The target is endonuclease YncB, a member of the thermonuclease family from Rhodospirillaceae.

Target sequence: MGPRPDTAVPAGSEPERRPARDAVRAVGCAVLLLVGGSATPAQADAAGSACIEDGDTLHIDGRRAYGKCRGGQEVVLYGIDAPELEQTCLHDAREWPCGLQAASTLLRLTLDRTVTCEGNSWNRDGALIAVCHVDDVELNHTMVRLGLAVSDGTRYAREEGAARAEHAGMWIGTFERPAEWRAAH

Starting minibinder sequence: MKKEKKLAKKLLKKLKKYLKKMVEGEKLTSKERKEYRKAFKTYFSMPGDDAQSAFQELLLAYDEILNQ

Structure prediction before any mutation:
């Protein structure tokens, strides 16, 4: 009989609490720990501070000029589409500035933090199409889960479903999908 | 410079007016909606060298309106 399911915490998941061994072992282990063998983490395709352009577009190490981000690496968040910056949404026939809310939220998630982005494709304007993180928080997932972007394709359809069920963000009411709003404005 | 700063303050005041209306649940007319979008576009098209100044001022203003 294998491990019981209610003991689902294997020994590897709890930090080992061994008393520090004597100075000889501590010296050896300490030297190994100090010098040792950090695995080199996989590098992000872009990493740095973020200049937020709207709820799904940012520039890693960019700088704002003329109300737009300039320089650095332009990044479009993969698989999501956020409302345009000046776009509004409806709640009970009343407008609210959902584009500004989406950009504000993305700014709050990234301000004074290192943003890491990984992607393997580029649009025709040279933007990296990527999944981005601040520490363990995935930005793409979070924007859709909060109802401040829609899933573009199927990658975030589950998060969109959850946001819709909770009436989160734009799902509190009705809205023109960002692509359609862009085409009309 | 002083003209641009004065215009930016005027545009920010106008944007705050419409943001406050929206947060308080008032309907915007078609004319007000167009004015909001025009003021928004002009505000973000103004020459300026501090992204934290213009963008963050608007976001701060919006946050204050939300939390009143």
């Amino acid at each position: 009989m294998g491990p019981r399911p209610d003991t689902a915490v294997p020994a590897g998941s709890e930090p080992e609490r061994r008393p520090a061994r004597d100075a000889v072992r501590a010296v050896g282990c300490a030297v190994l720990l100090l010098v040792g063998g950090s695995a080199t983490p996989a590098q992000a395709d872009a990493a740095g501070s973020a200049c937020i352009e709207d709820g799904d577009t940012l520039h890693i190490d960019g700088r704002r000029a003329y109300g737009k981000c300039r320089g650095g690496q332009e990044v479009v968040l993969y698989g999501i589409d956020a409302p345009e910056l000046e776009q509004t949404c409806l709640h009970d026939a009343r407008e609210w500035p959902c584009g500004l809310q989406a950009a504000s939220t993305l700014l709050r998630l990234t301000l004074d933090r290192t943003v890491t982005c990984e992607g393997n494709s580029w649009n025709r304007d040279g933007a990296l199409i990527a999944v981005c993180h601040v520490d363990d928080v995935e930005l793409n997932h979070t924007m859709v889960r909060l109802g401040l972007a829609v899933s573009d394709g199927t990658r975030y359809a589950r998060e969109e479903g959850a946001a819709r069920a909770e009436h989160a963000g734009m799902w509190i009411g009705t809205f023109e999908r960002p692509a359609e709003w862009r085409a009309a404005h | 410079m002083k003209k641009e700063k004065k215009l930016a303050k005027k545009l920010l005041k106008k944007l705050k007016k419409y943001l406050k209306k929206m947060v308080e649940g008032e309907k915007l007319t078609s004319k007000e909606r167009k004015e909001y979008r025009k003021a928004f576009k002009t505000y973000f098209s103004m020459p300026g060298d501090d992204a934290q100044s213009a963008f963050q001022e608007l976001l701060l203003a919006y946050d204050e309106i939300l939390n009143q």

All structures and binding effects described here are inferred by computation, and none has been measured.

## Trial 1: L19Y and Y62F

For the L19Y/Y62F variant, binding is expected to be weaker than that of the parent sequence. In the parent, Leu19 (helix 1) and Tyr62 (helix 3) both rest against target Pro97 and Leu100, and Tyr62 hydrogen-bonds to target Gln101. The variant cannot be placed reliably. Added bulk at 19 or the missing hydroxyl at 62 could be responsible, and neither substitution is kept.

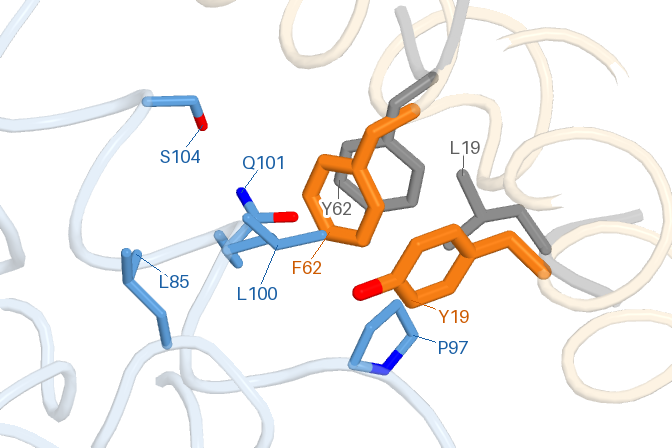
Y62F and L19Y near Pro97, Leu100 and Gln101, with old side chains in gray, new ones in orange and target residues in blue. These views use one predicted model apiece and draw its polar contacts as dashes; only those that persist from model to model count as bonds in the text.

## Trial 2: A51S and L58Y

For binding to the target, A51S with L58Y is predicted to be strongly detrimental. Both sit in helix 3, where Ala51 makes no lasting target contact and Leu58 meets target Leu100. No dependable complex emerges. A larger, more polar tyrosine may fit poorly against Leu100, although its effect is not isolated. Both are discarded.

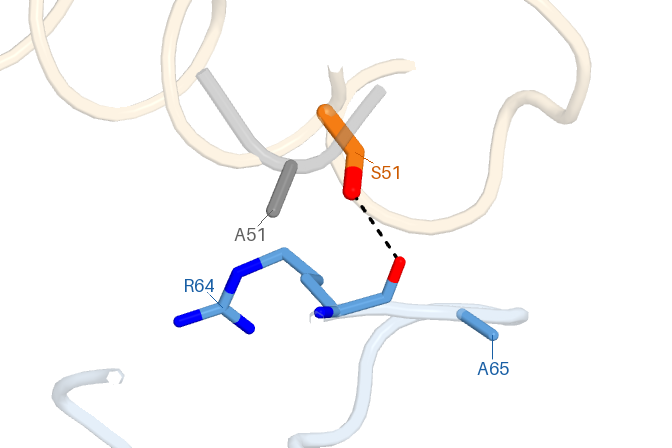
A51S with target Arg64 and Ala65.

## Trial 3: F44L and D63E

The F44L/D63E variant is predicted to bind more tightly than the parent sequence. In helix 2, Phe44 lies against target Gly67, whereas Leu44 reaches target Leu85 and forms a backbone-to-backbone hydrogen bond with Gly67. The smaller side chain may let the backbones approach more closely. In helix 3, Glu63 preserves the salt bridge from Asp63 to target Arg108. Both substitutions are carried forward.

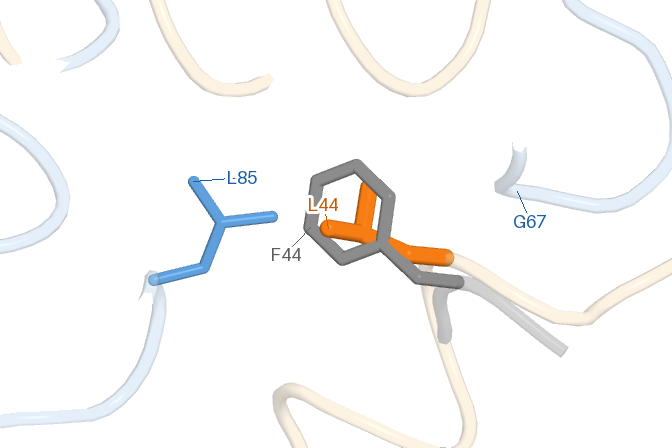
F44L with target Gly67 and Leu85, the old binder superimposed on the new pose.

## Trial 4: R37Y and L66M

With R37Y and L66M, we would expect weaker binding than with the parent sequence. Arg37 in helix 2 contacts target Glu86, Trp181 and His185. Tyr37 trades His185 for a hydrogen bond to target Thr88 and gives up a positive charge beside Glu86. In helix 3, Met66 loses the contact Leu66 makes with target Val24. Either loss could matter, and the parent stands.

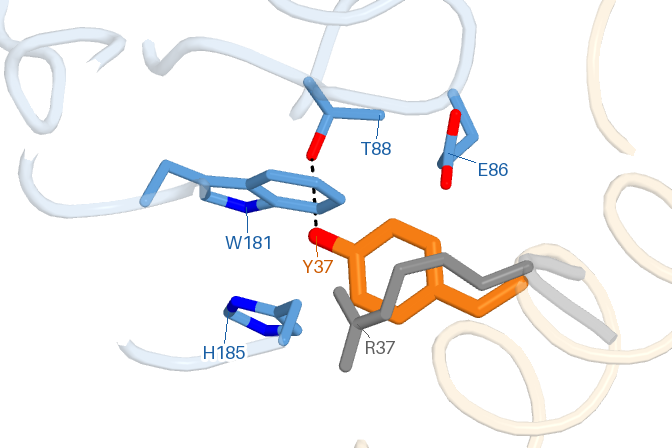
R37Y with target Glu86, Thr88, Trp181 and His185.

## Trial 5: V23P and L44T

The combination of V23P and L44T is modelled as highly unfavorable for binding. Pro23 loses the contacts of Val23 with target Ala20 and Arg21, and proline may also distort the end of helix 1. Thr44, short and polar, only grazes target Arg64 and Gly67, without the Leu85 contact or backbone hydrogen bond of Leu44. Neither is retained.

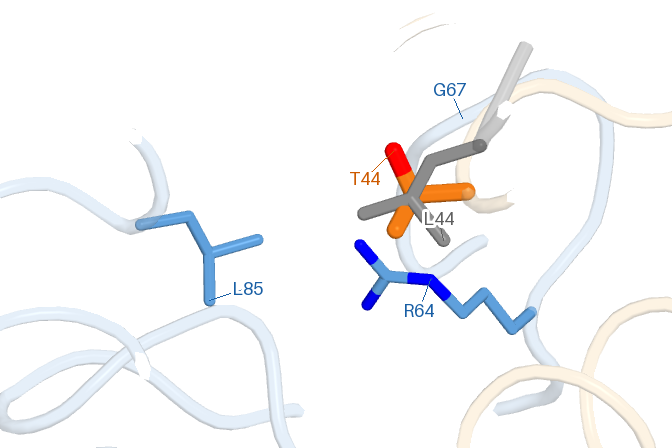
L44T with target Arg64, Gly67 and Leu85.

## Trial 6: M22N and E24W

The M22N/E24W variant is computed to bind far less tightly than the parent sequence. Met22 in helix 1 spans target Thr88, Glu95, Trp96 and Pro97. Asn22 offers only a hydrogen bond to the Glu95 backbone, probably a poor exchange for that broad packing. Position 24 stays marginal with either side chain, and the binder shifts on the target. Both are dropped.

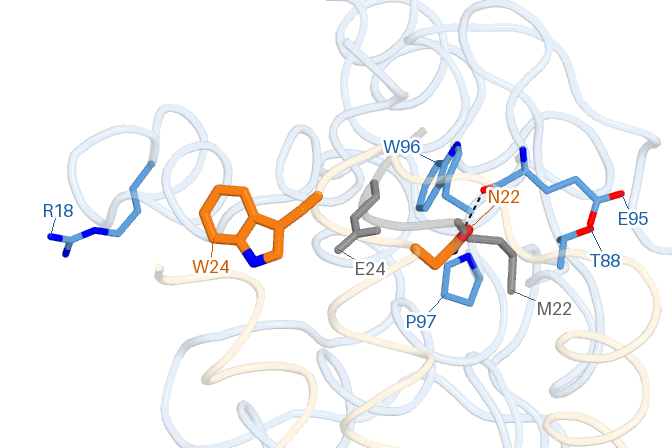
M22N and E24W with target Arg18, Thr88, Glu95, Trp96 and Pro97.

## Trial 7: K27A and G48L

For the K27A/G48L variant, binding is expected to be on par with that of the parent sequence. Both positions lie in binder loops. Lys27 brushes target Ala93 and Arg94, and Ala27 still brushes Arg94. Leu48 loses the faint contact of Gly48 with target Tyr66. Such peripheral contacts appear to contribute little, and the parent is unchanged.

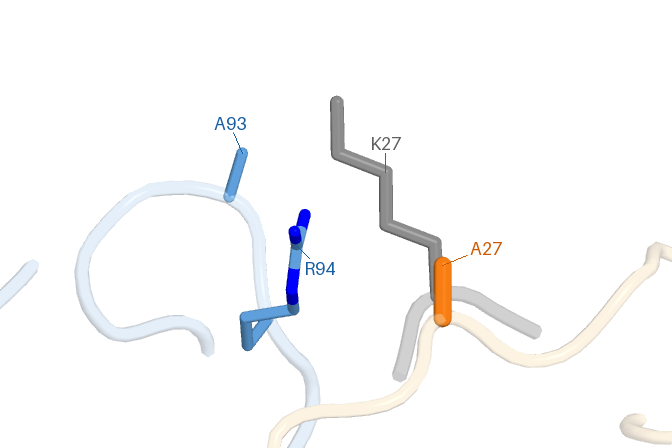
K27A with target Ala93 and Arg94.

## Trial 8: M22E and F55R

Together, M22E and F55R are predicted to be severely detrimental to binding. In the parent, Met22 covers the target surface around Trp96 and Pro97, while Phe55 in helix 3 contacts target Arg64, Leu85 and Ala103. The variant has no trustworthy placement. Each substitution puts a charge into a packed site, near a like charge on the target (Glu95 and Arg64, respectively), which plausibly explains the result. Neither is kept.

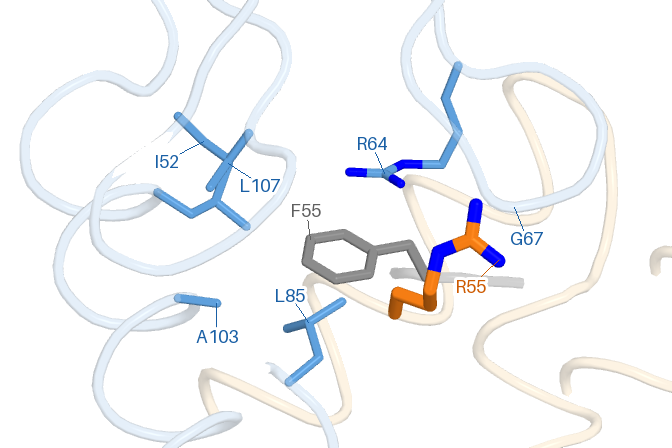
F55R with target residues including Arg64, Leu85 and Ala103.

## Trial 9: E24R and L58F

The E24R/L58F variant is predicted to bind much less tightly than the parent sequence. Arg24 loses the glancing contact of Glu24 with target Arg18, and Phe58 meets target Leu100 just as Leu58 does. These contacts do not explain so large a decline, though charge reversal or crowding by the ring might contribute. The parent stands.

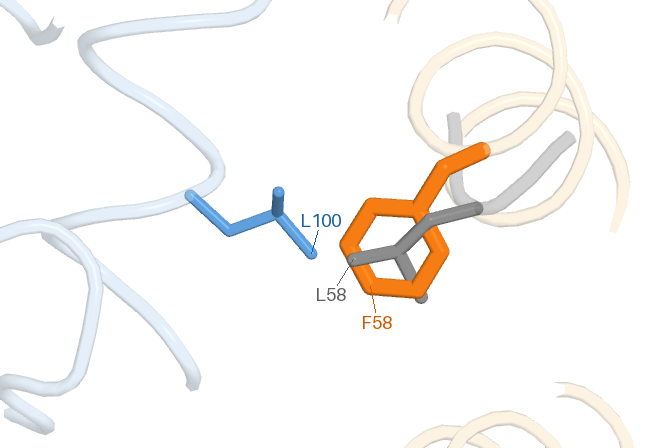
L58F with target Leu100.

## Trial 10: Q52N and E63L

With Q52N and E63L, we would expect stronger binding than with the parent sequence. Binder position 52, in helix 3, stays clear of the target. Leu63 replaces the salt bridge to target Arg108 with packing against Ser104 and Arg108. Nearby, Leu59 gains contact with target Ala103 and a backbone hydrogen bond with Ser104, and Leu60 reaches target Leu107. Closer seating against this target helix may outweigh an exposed ion pair. Both substitutions are carried forward.

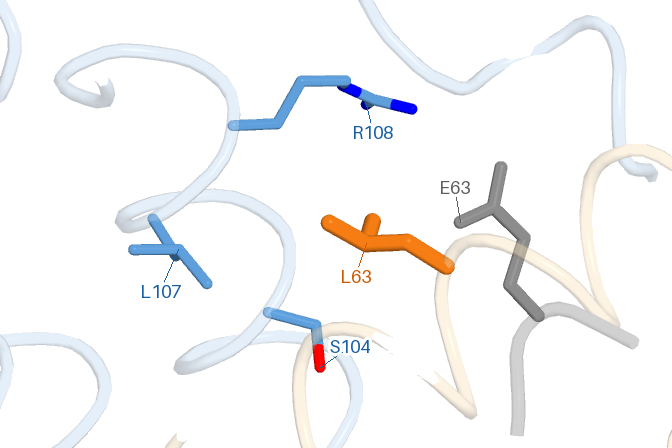
E63L with target Ser104, Leu107 and Arg108.

## Trial 11: E26Q and L58A

For binding to the target, E26Q with L58A is modelled as strongly detrimental. In the parent, the loop residue Glu26 only skims target Arg94, while Leu58 sits against target Leu100. The variant yields no reliable binding mode. Alanine may leave a gap beside Leu100, although the lost charge at 26 cannot be excluded. Both are discarded.

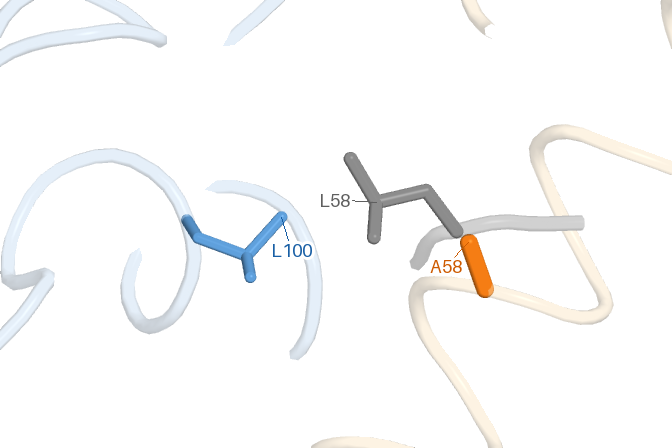
L58A with target Leu100.

## Trial 12: F40I and L59F

The F40I/L59F variant is computed to bind less tightly than the parent sequence. Phe40 in helix 2 contacts target Leu85, Glu86 and Leu100, of which Ile40 keeps only Glu86. Leu59 in helix 3 fits among target Leu100, Ala103, Ser104 and Leu107, of which Phe59 keeps only Ser104. Both remain hydrophobic, so the loss probably reflects shape. Neither is retained.

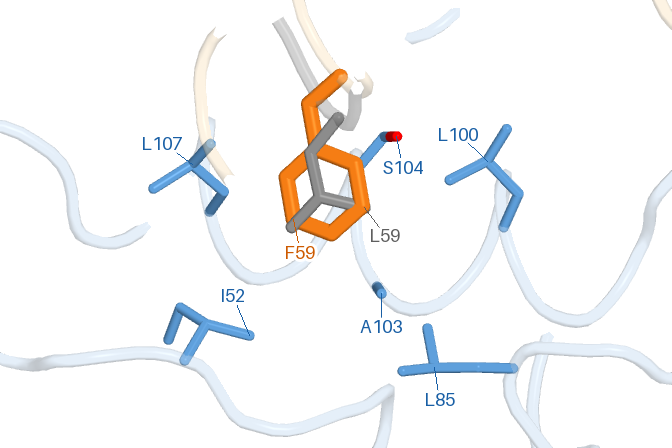
L59F with target residues including Leu100, Ala103, Ser104 and Leu107.

## Trial 13: E4D and S53A

For the E4D/S53A variant, binding is expected to be stronger than that of the parent sequence. Neither position 4 (helix 1) nor 53 (helix 3) holds a target contact before or after, but Leu59 newly reaches target Ile52. The effect appears indirect, perhaps because alanine favors helix formation. Both substitutions are carried forward.

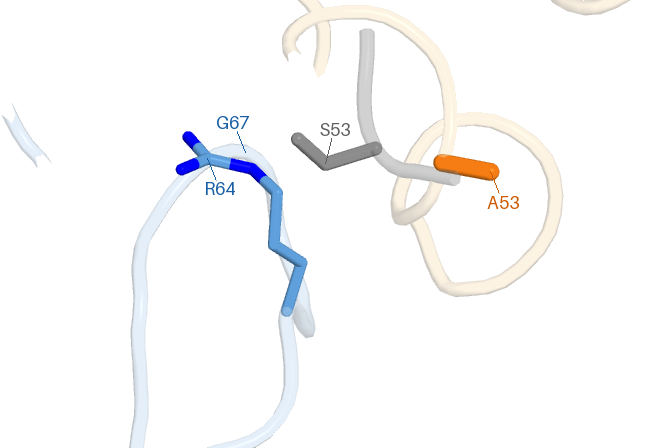
S53A with target Arg64 and Gly67.

## Trial 14: L19M and L63I

The combination of L19M and L63I is predicted to be highly unfavorable for binding. Met19 keeps target Leu100 but loses Pro97, and Ile63 keeps target Ser104 but loses Arg108. The binder moves, and Leu59 parts from target Ile52. Even these conservative changes seem to disturb the fit, though their effects cannot be separated. Both are dropped.

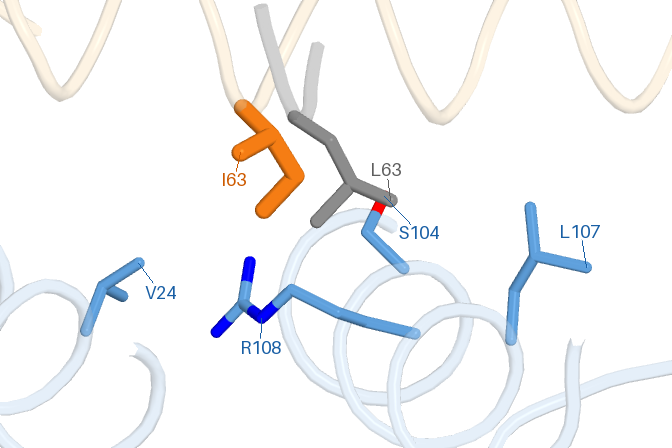
L63I with target Val24, Ser104, Leu107 and Arg108.

## Trial 15: L19F and L58I

The L19F/L58I variant is predicted to bind far less tightly than the parent sequence. Phe19 retains target Leu100 but not Pro97, and Ile58 makes only slight contact with Leu100. The binder is displaced, separating Phe40 from target Glu86 and Leu59 from target Ile52. Alongside the earlier variants at 19 and 58, this suggests that the site favors the shape of leucine. The parent stands.

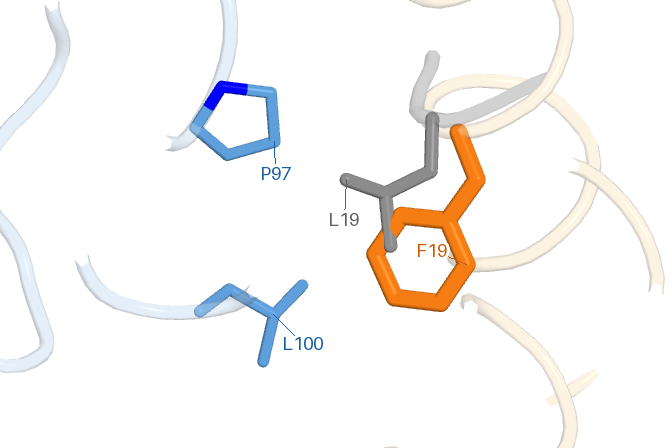
L19F with target Pro97 and Leu100.

## Trial 16: F55I and L59F

With F55I and L59F, we would expect weaker binding than with the parent sequence. Ile55 exchanges target Arg64 and Leu85 for Ile52, Ala103 and Ser104, partly taking over the site of Leu59. Phe59 leaves target Ile52, Ala103 and Leu107 and reaches Pro5 and Gln101. In the altered pose, Gly25 loses its backbone hydrogen bond to target Arg94, and helix 1 loses contacts with Pro97 and Leu100. The new packing apparently fails to compensate, and neither substitution is kept.

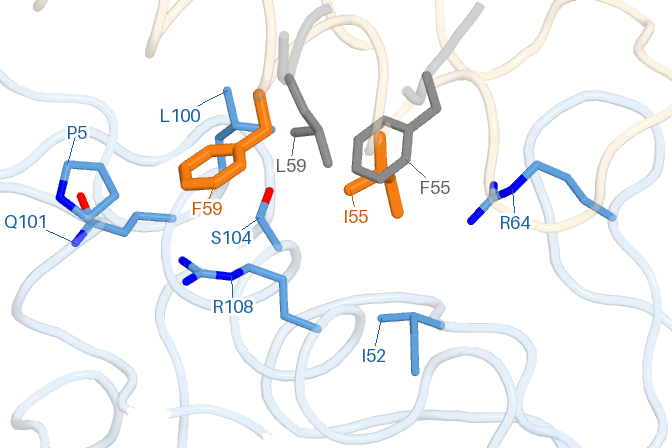
L59F and F55I with target residues including Ile52, Arg64, Leu100 and Ser104, the old binder superimposed on the new pose.

## Trial 17: F40I and L59F

Applied to the parent that now carries E4D and S53A, F40I with L59F is modelled as strongly detrimental to binding. Ile40 merely grazes target Leu85. Phe59 contacts target Pro5, Ser104 and Arg108, leaving Ile52, Leu100, Ala103 and Leu107. The binder shifts and loses the hydrogen bond from Gly25 to target Arg94. The ring again seems too large for the site of Leu59. Both are discarded.

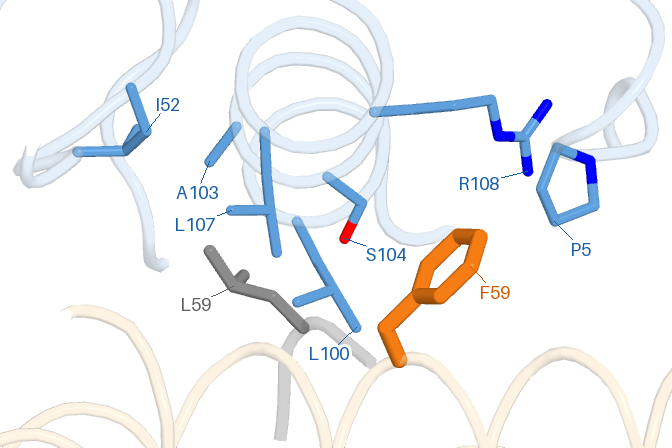
L59F with target residues including Pro5, Leu100, Ser104 and Arg108.

## Trial 18: L59Y and L63Q

The L59Y/L63Q variant is computed to bind much less tightly than the parent sequence. Tyr59 hydrogen-bonds to target Arg108 but keeps only Ser104 among the partners of Leu59, and Gln63 makes no stable contact. As the binder repositions, Gln56 and Leu60 both leave target Leu107. The hydrogen bond seems insufficient to replace the nonpolar packing, and the parent is retained.

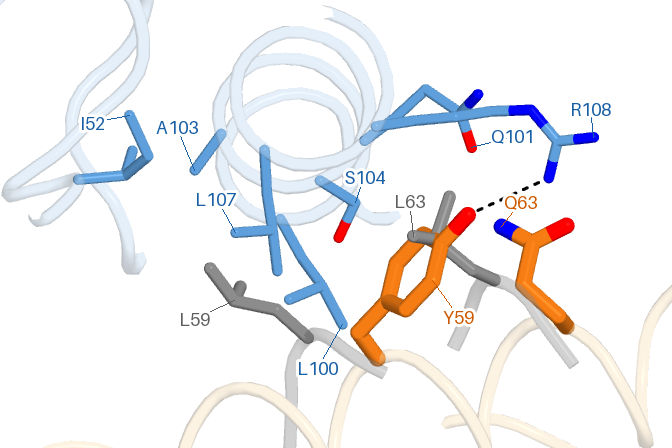
L59Y and L63Q with target residues including Leu100, Ser104, Leu107 and Arg108.

## Final design and target preferences

The best design is the trial 13 variant, which differs from the start by E4D, F44L, Q52N, S53A and D63L. It is predicted to bind far better than the starting sequence, with a confidently modelled interface.

Final sequence: MKKDKKLAKKLLKKLKKYLKKMVEGEKLTSKERKEYRKAFKTYLSMPGDDANAAFQELLLAYLEILNQ

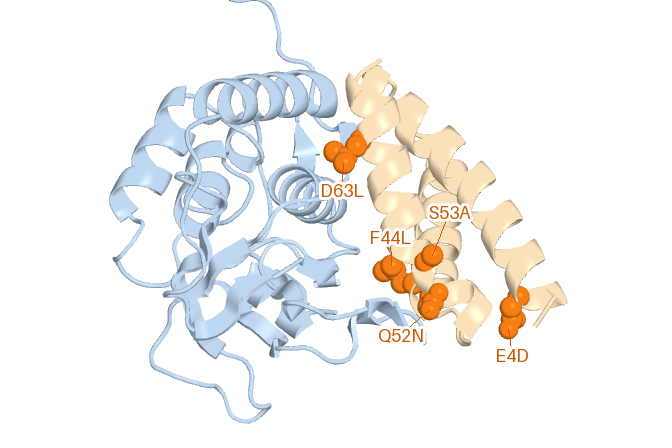
The final complex, with the target in pale blue, the binder in pale orange and side chains that differ from the start as orange spheres.

The predictions favor a closely fitted hydrophobic surface centered on target Leu100, which is met by binder Leu19, Phe40, Leu58, Leu59 and Tyr62. Along the same target helix, they favor leucines at 59, 60 and 63, against Ala103, Ser104, Leu107 and Arg108. Phe40, Leu44 and Phe55 cover target Leu85, and the long, nonpolar Met22 covers Trp96 and Pro97.

Polar interactions surround this core. Binder Arg33 and Arg37 form salt bridges with target Glu95, and Lys41 forms one with Glu86. Tyr62 hydrogen-bonds to target Gln101, and the Gly25 backbone to Arg94.

Because the substitutions come in pairs, individual assignments remain inferences. With that limit, the predictions argue against aromatic rings at 19, 58 and 59, isoleucine at 40, 55, 58 and 63, and polar or charged replacements at 22, 44 and 55. Loop positions 27 and 48 appear tolerant. Within the core, the models favor matching side-chain shape over adding bulk or an isolated hydrogen bond.